Designing a minibinder against fungal prefoldin subunit 1

A binder at this site on fungal prefoldin subunit 1 faces a surface of mixed chemistry. Helices, strands and loops bring aliphatic and aromatic side chains close to lysines, arginines and glutamates. Covering the nonpolar groups releases water favorably, but covering a charge is costly unless it finds a partner, so a binder has to balance the two.

The target sequence is: MSMNNEALQKVFQEISQKKAFAEQQLVIVRQQKVARTREGRMLQLTASEVSSLPSDTKVYEGVGKMFVCTPIPDVQNRLKAESEALTKEMANLEKKEDYLEKTYTNSKNSLEQVLKGAS

The starting binder, a 71-residue miniprotein, is: DDDDDKRRFTIVFIFREGGILQPLILNFKVSDDEAEEIIQSVLSLFKNYAKSDEKFEDFLEAMRRLERKFR

All structures here are predicted, and every verdict on binding rests on assessing those models, with nothing measured. Each variant is made from the best design so far, called the baseline, and compared with it. The first baseline is the starting binder, which the models cannot place reliably on the target.

Our calculations indicate that L21I, in the binder's second strand, is neutral toward complex formation. Isoleucine keeps the size and nonpolar character of leucine while moving the branch closer to the backbone. Neither version settles into a dependable position, and the baseline keeps Leu21.

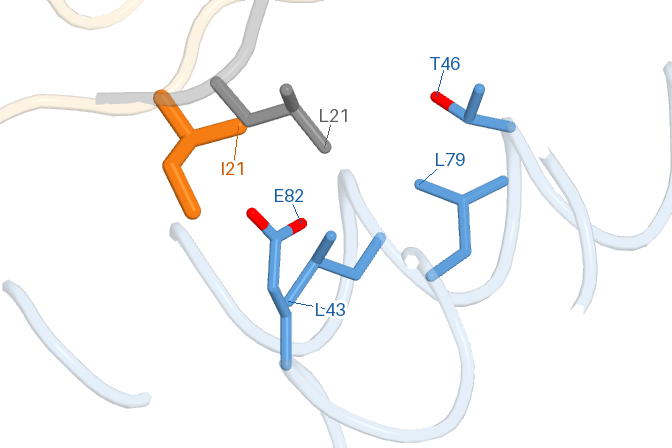
L21I near target Leu43, Thr46, Leu79 and Glu82, with the old side chain gray, the new one orange and target residues blue. These views use one predicted model apiece and draw its polar contacts as dashes; the text goes by what most predictions agree on, which may be fewer bonds.

The predicted effect of I11W, in the binder's first strand, is a reduction in binding. The substitution replaces a compact, branched side chain with a broad indole ring. With the docking uncertain both before and after, no contact explains the decline, and Ile11 stays.

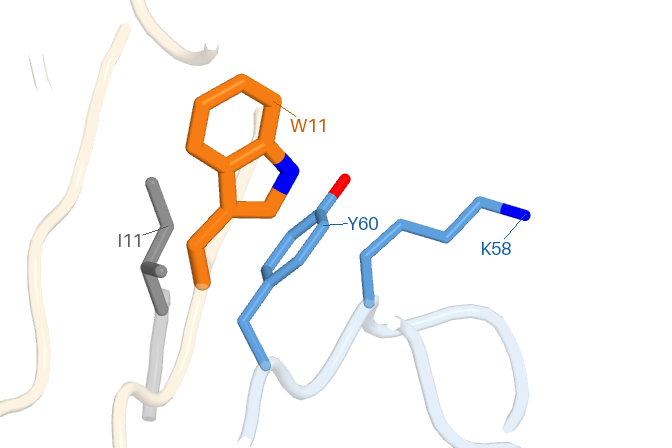
I11W with target Lys58 and Tyr60.

If V12T is introduced at the next position along that strand, binding is expected to weaken. Threonine has nearly the shape of valine but carries a hydroxyl in place of a methyl group. The added polarity may be unwelcome, although neither complex is defined well enough to show why. The substitution is dropped.

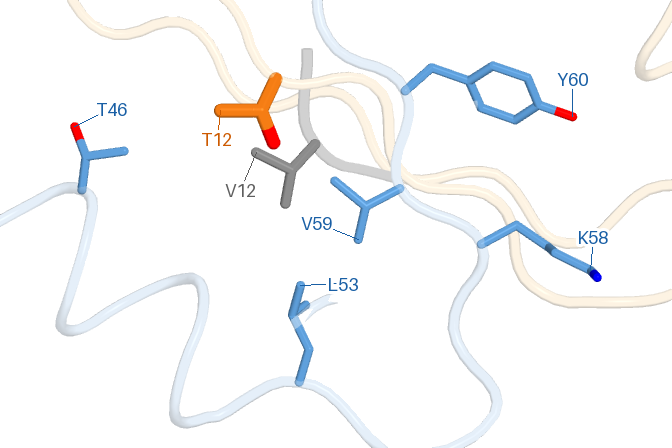
V12T with target Thr46, Leu53, Lys58, Val59 and Tyr60.

Calculations on a variant combining R16G, L21I and I39L indicate that it disfavors complex formation. It removes a charged side chain from the binder's first strand and rearranges nonpolar ones in the second strand and first helix. The binder still has no reliable placement. L21I was neutral alone, which casts suspicion on the other two without separating them, and none is kept.

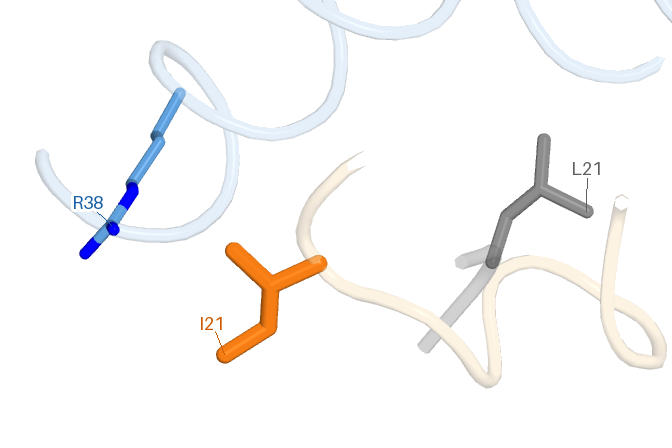
L21I near target Arg38, with the old binder superimposed on the new pose.

For G19N, in the loop between the binder's strands, the computed effect on binding is neutral. Asparagine adds a polar amide and, like glycine, can adopt the unusual backbone angles found in turns. The docking remains unresolved, so the starting design continues as the baseline.

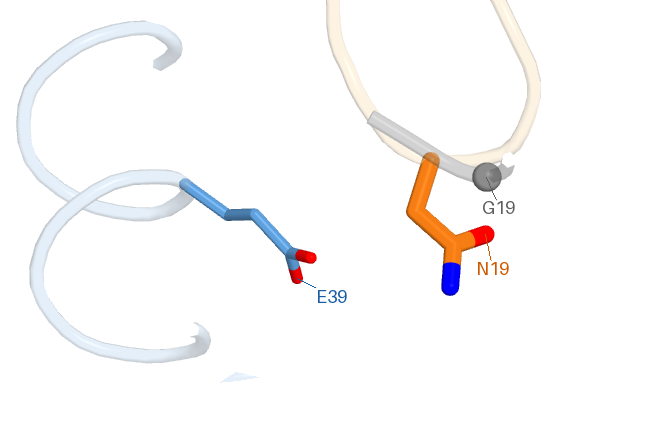
G19N with target Glu39.

If I39E is introduced into the binder's first helix, binding is predicted to improve. With Ile39 there was no trustworthy arrangement of the two chains. Now there is one, in which binder Glu39 forms a salt bridge with target Lys58 and a hydrogen bond to target Tyr60. A carboxylate can engage both an ammonium group and a phenolic hydroxyl, which isoleucine cannot, and this plausibly helps fix the binder's orientation. The variant becomes the baseline.

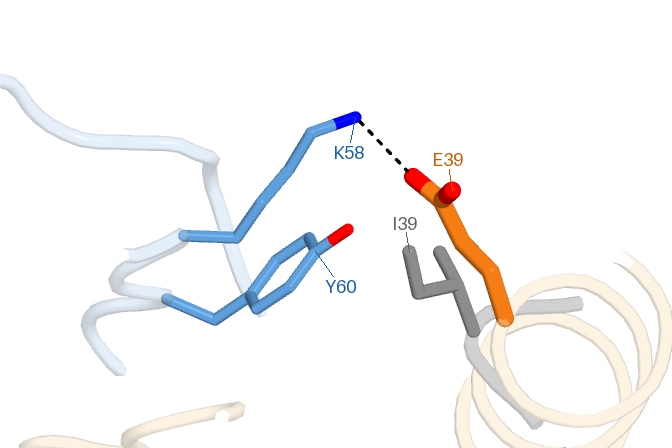
I39E with target Lys58 and Tyr60, the old binder superimposed on the new pose.

Our calculations indicate that I25W, in the second strand, leaves complex formation about as favorable as before. Binder Ile25 rests against target Glu49, and tryptophan keeps that contact while reaching target Leu53. Elsewhere, binder Phe15 meets target Phe67, but binder Ile14 leaves target Glu61 and binder Gln22 leaves target Met42. The gains and losses seem to cancel, and Ile25 is retained.

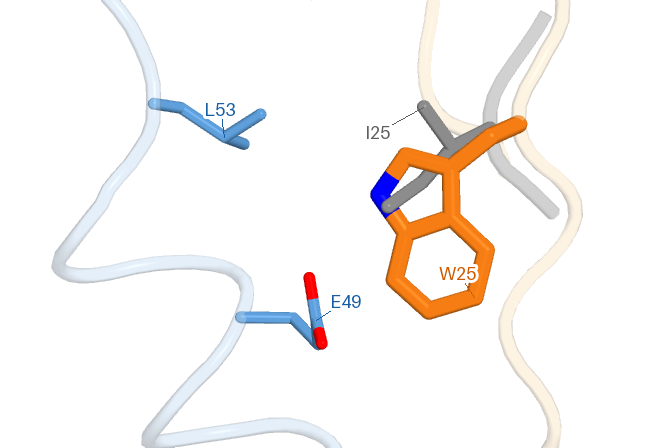
I25W with target Glu49 and Leu53.

The modelled effect of F59L, in the binder's second helix, is an improvement in binding. Both side chains lie against target Phe67, so the contacts do not explain the gain. Leucine may simply fit better between that ring and the rest of the binder. Leu59 joins Glu39 in the baseline.

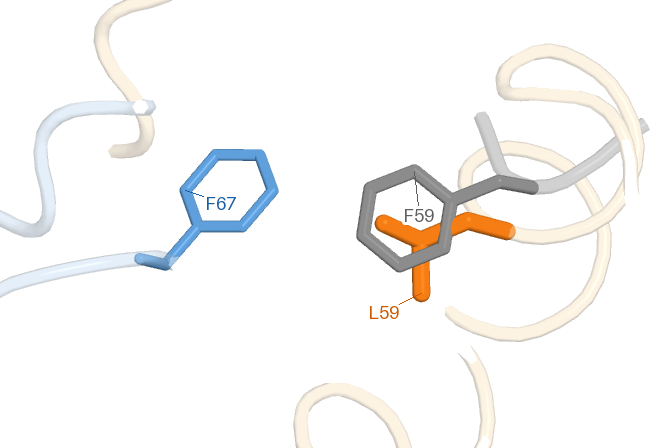
F59L with target Phe67.

With I14Y introduced into the first strand, binding is expected to weaken. Binder Ile14 makes backbone hydrogen bonds with target Tyr60 and Gly62, pairing strand with strand, while its side chain touches target Glu61 and Val75. Tyrosine preserves all this and also reaches target Thr46, Val50 and Val59, and binder Phe9 and Thr10 pick up target Lys58. However, binder Leu21 loses target Arg78, Leu79 and Glu82. The ring may be too bulky to enter without displacing its neighbors, so the extra contacts need not mean a better fit. Ile14 stays.

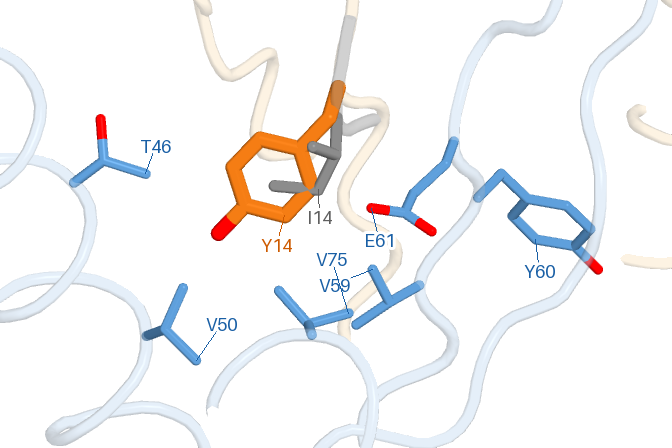
I14Y with target Thr46, Val50, Val59, Tyr60, Glu61 and Val75.

Calculations indicate that F46D, Y49A and A50L, made together in the first helix, strongly disfavor complex formation. In the baseline, binder Phe46 lies against target Tyr60 and Phe67. Binder Tyr49 contacts target Lys65 and Phe67 and has a hydrogen bond to Lys65 involving the backbone, while binder Ala50 only grazes target Lys65 and Met66. The variant can no longer be placed reliably. Removing two rings and putting a charge beside an aromatic patch could be costly, but the substitutions cannot be judged individually. All are discarded.

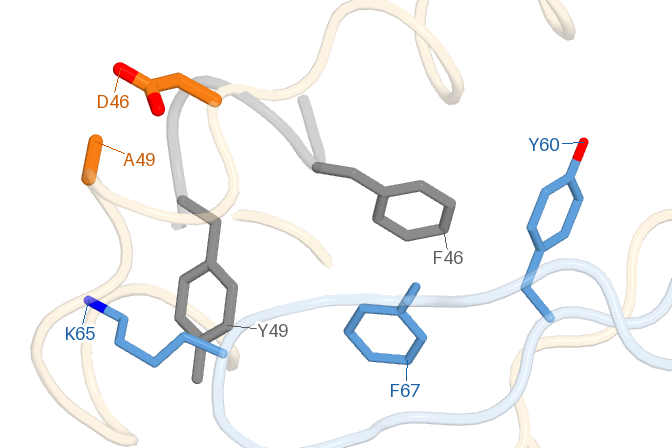
F46D and Y49A with target Tyr60, Lys65 and Phe67, the variant superimposed on the earlier design's pose.

The predicted effect of I11Y is a large reduction in binding. Binder Ile11, in the first strand, sits against target Tyr60, and with tyrosine in its place the complex loses its defined arrangement. Tryptophan also did poorly here, which suggests that the position does not accommodate a large aromatic side chain. The baseline is unchanged.

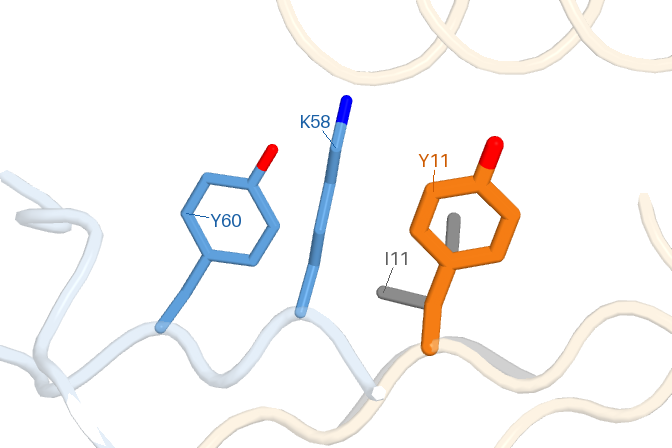
I11Y with target Lys58 and Tyr60.

If I14R is introduced, the models expect weaker binding. Arginine keeps the first strand's backbone pairing, trades the contact with target Val75 for Leu79, and forms salt bridges with target Glu61 and Glu82. It also brings its charge close to target Arg78. Binder Arg16 loses its own bridge to Glu82, binder Val12 leaves target Leu53, and binder Leu21 loses its hydrogen bond to target Thr46, although binder Thr10 gains a backbone bond to target Lys58. Repulsion and displaced neighbors probably outweigh the new ion pairs, and Ile14 is kept.

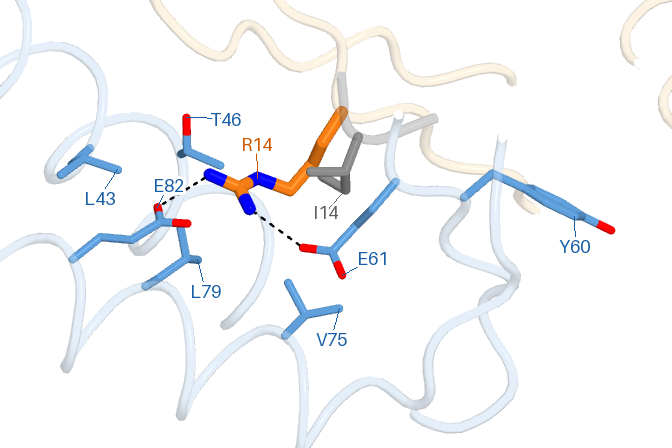
I14R with target Leu43, Thr46, Tyr60, Glu61, Val75, Leu79 and Glu82.

Our calculations indicate that R16Y, in the first strand, disfavors complex formation. The salt bridge from binder Arg16 to target Glu82 becomes a hydrogen bond from tyrosine. Binder Leu21 also loses its bond to target Thr46 and its contact with target Arg78, and binder Gln22 separates from target Met42. A neutral donor seems a poor replacement for a positive charge here, and the variant is set aside.

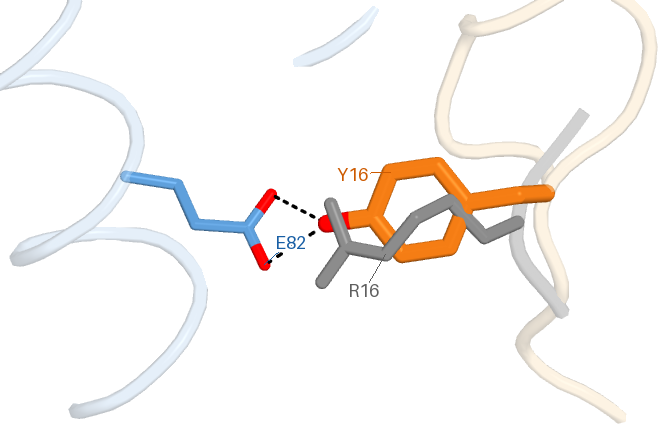
R16Y with target Glu82.

For L21V, in the second strand, the computed effect is an improvement in binding. Binder Leu21 reaches target Arg78, Leu79 and Glu82 and has a hydrogen bond to target Thr46 involving the backbone. Valine gives these up and nestles against target Leu43 and Thr46. Binder Ile14 now touches Thr46 too, binder Ile20 meets target Met42, and binder Arg16 gains a salt bridge to target Glu61. The shorter side chain may let the strands settle against this target helix. Isoleucine, neutral earlier, is larger and was tried before the binder had a defined position. Val21 is carried forward.

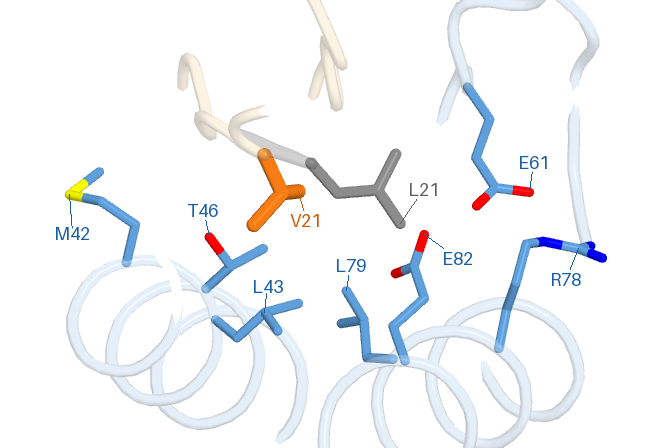
L21V with target Met42, Leu43, Thr46, Glu61, Arg78, Leu79 and Glu82.

If I14Q is introduced, binding is predicted to weaken sharply. Binder Ile14 now fits against target Thr46, Val59 and Glu61 while its backbone pairs with target Tyr60 and Gly62. With glutamine, no dependable complex emerges. Taken with tyrosine and arginine, this suggests that the position needs a compact, nonpolar side chain suited to a strand. Ile14 remains.

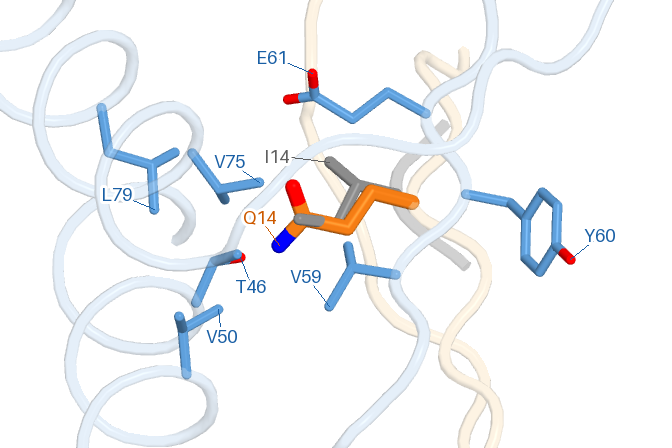
I14Q with target Thr46, Val50, Val59, Tyr60, Glu61, Val75 and Leu79.

Calculations on I14V, I20P and F46L together indicate that they strongly disfavor complex formation. In the binder's first strand, Val14 keeps the backbone bonds but loses the side-chain packing. In the second, Pro20 gives up the contact Ile20 had with target Met42, and binder Val21 leaves target Leu43 and Thr46. In the helix, binder Leu46 still touches target Tyr60 and Phe67. New contacts from binder Arg16 to target Gly62 and Arg78, and from binder Glu17 to target Gly64, do not compensate. Proline could distort the strand and valine could underfill its site, but neither is tested alone. None of the three is kept.

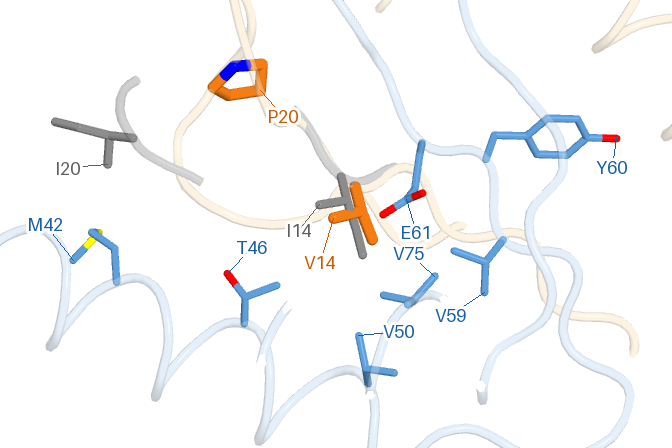
I14V and I20P with target Met42, Thr46, Val50, Val59, Tyr60, Glu61 and Val75.

The modelled effect of F13L, in the first strand, is an improvement in binding. Binder Phe13 lies against target Tyr60, whereas leucine contacts target Phe67. Binder Ile20 gains target Arg38, although binder Arg16 loses its bridge to target Glu61. As at binder position 59, a leucine may fit the target's aromatic patch more easily than a rigid ring does. Leu13 enters the baseline.

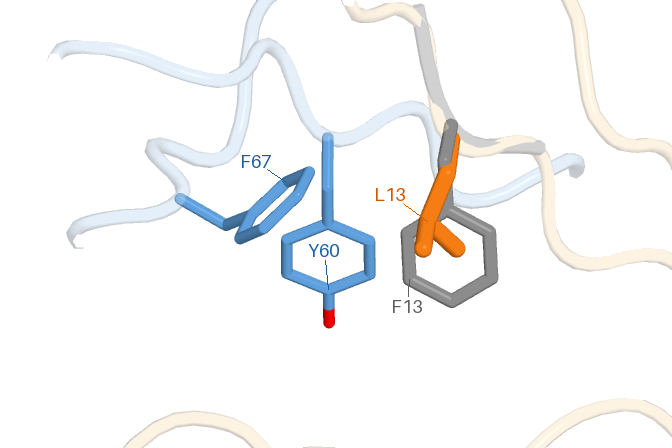
F13L with target Tyr60 and Phe67.

With R16M introduced, binding is expected to weaken. Methionine is long and flexible like arginine but uncharged. The salt bridge to target Glu82 disappears with no lasting contact in its place, and binder Val21 loses its contact with target Met42. Together with the tyrosine result, this points to charge as what matters at this first-strand position. Arg16 stays.

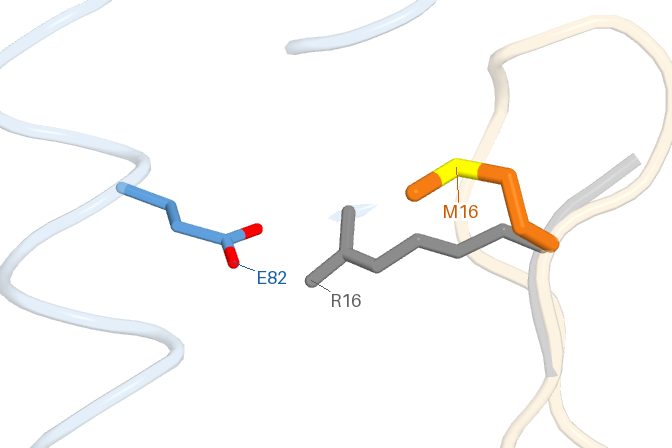
R16M with target Glu82.

Our calculations indicate that V12A, V21T and F46A together favor complex formation. In the binder's first strand, Ala12 keeps valine's packing against target Leu53 and Val59 and its backbone bonds to target Lys58 and Tyr60. In the second, Thr21 loses target Met42 but stays against target Leu43 and Thr46, adding a hydrogen bond to Thr46 that involves the backbone. In the helix, binder Ala46 retains target Phe67 and releases Tyr60.

Around them, binder Leu13 now reaches target Tyr60, binder Arg16 regains target Glu61, and binder Gln22 meets target Met42, while binder Ile11 loses Tyr60 and binder Tyr49 loses target Lys65. Less bulk may allow a closer fit, but the credit cannot be divided among the substitutions. All three are kept.

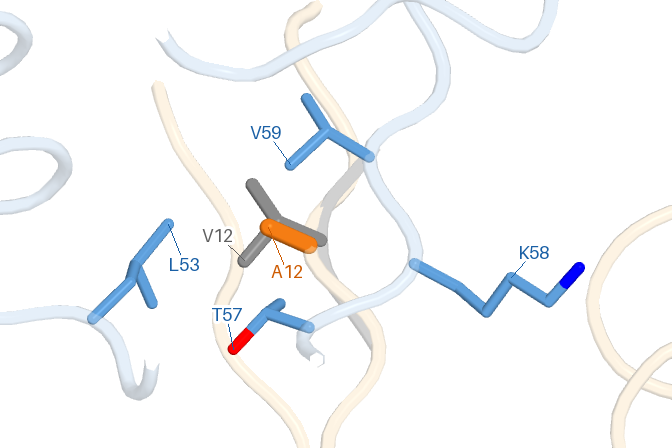
V12A with target Leu53, Thr57, Lys58 and Val59.

This variant is the best design overall, with a confidently modelled interface and far better predicted binding than the start. It differs from the starting binder by V12A, F13L, L21T, I39E, F46A and F59L.

Its sequence is: DDDDDKRRFTIALIFREGGITQPLILNFKVSDDEAEEIEQSVLSLAKNYAKSDEKFEDLLEAMRRLERKFR

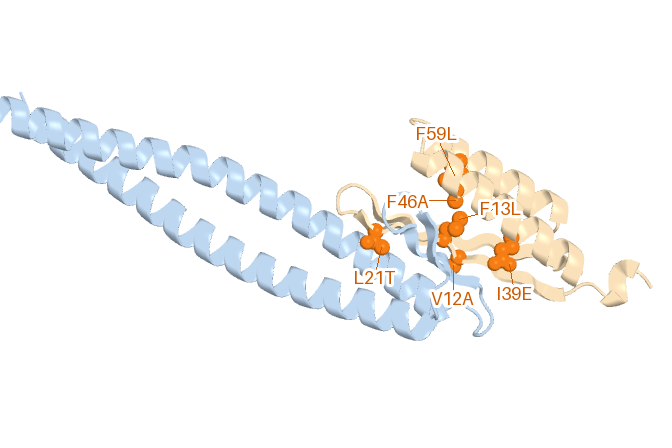
The whole final complex, with the target pale blue, the binder pale orange and side chains that differ from the start as orange spheres.

The predictions favor a binder that extends the target's sheet, with the backbone of binder Thr10, Ala12 and Ile14 bonded to target Lys58, Tyr60 and Gly62. Along that strand they favor isoleucine at position 14, against target Thr46, Val59 and Glu61, and a positive charge at position 16, facing target Glu61 and Glu82. In the binder's first helix, they favor glutamate at position 39, beside target Lys58 and hydrogen-bonded to Tyr60.

Elsewhere the models prefer side chains of modest size. Leucine does better than phenylalanine at binder positions 13 and 59, near target Phe67. A small branched residue at binder position 21 suits target Leu43 and Thr46, with binder Ile20 covering target Arg38, Glu39 and Met42. Alanines at binder positions 12 and 46 are supported only in combination with Thr21. The predictions argue against large aromatics at binder position 11, bulky or polar residues at 14, and loss of the charge at 16, and they give little reason to add contacts that displace existing ones.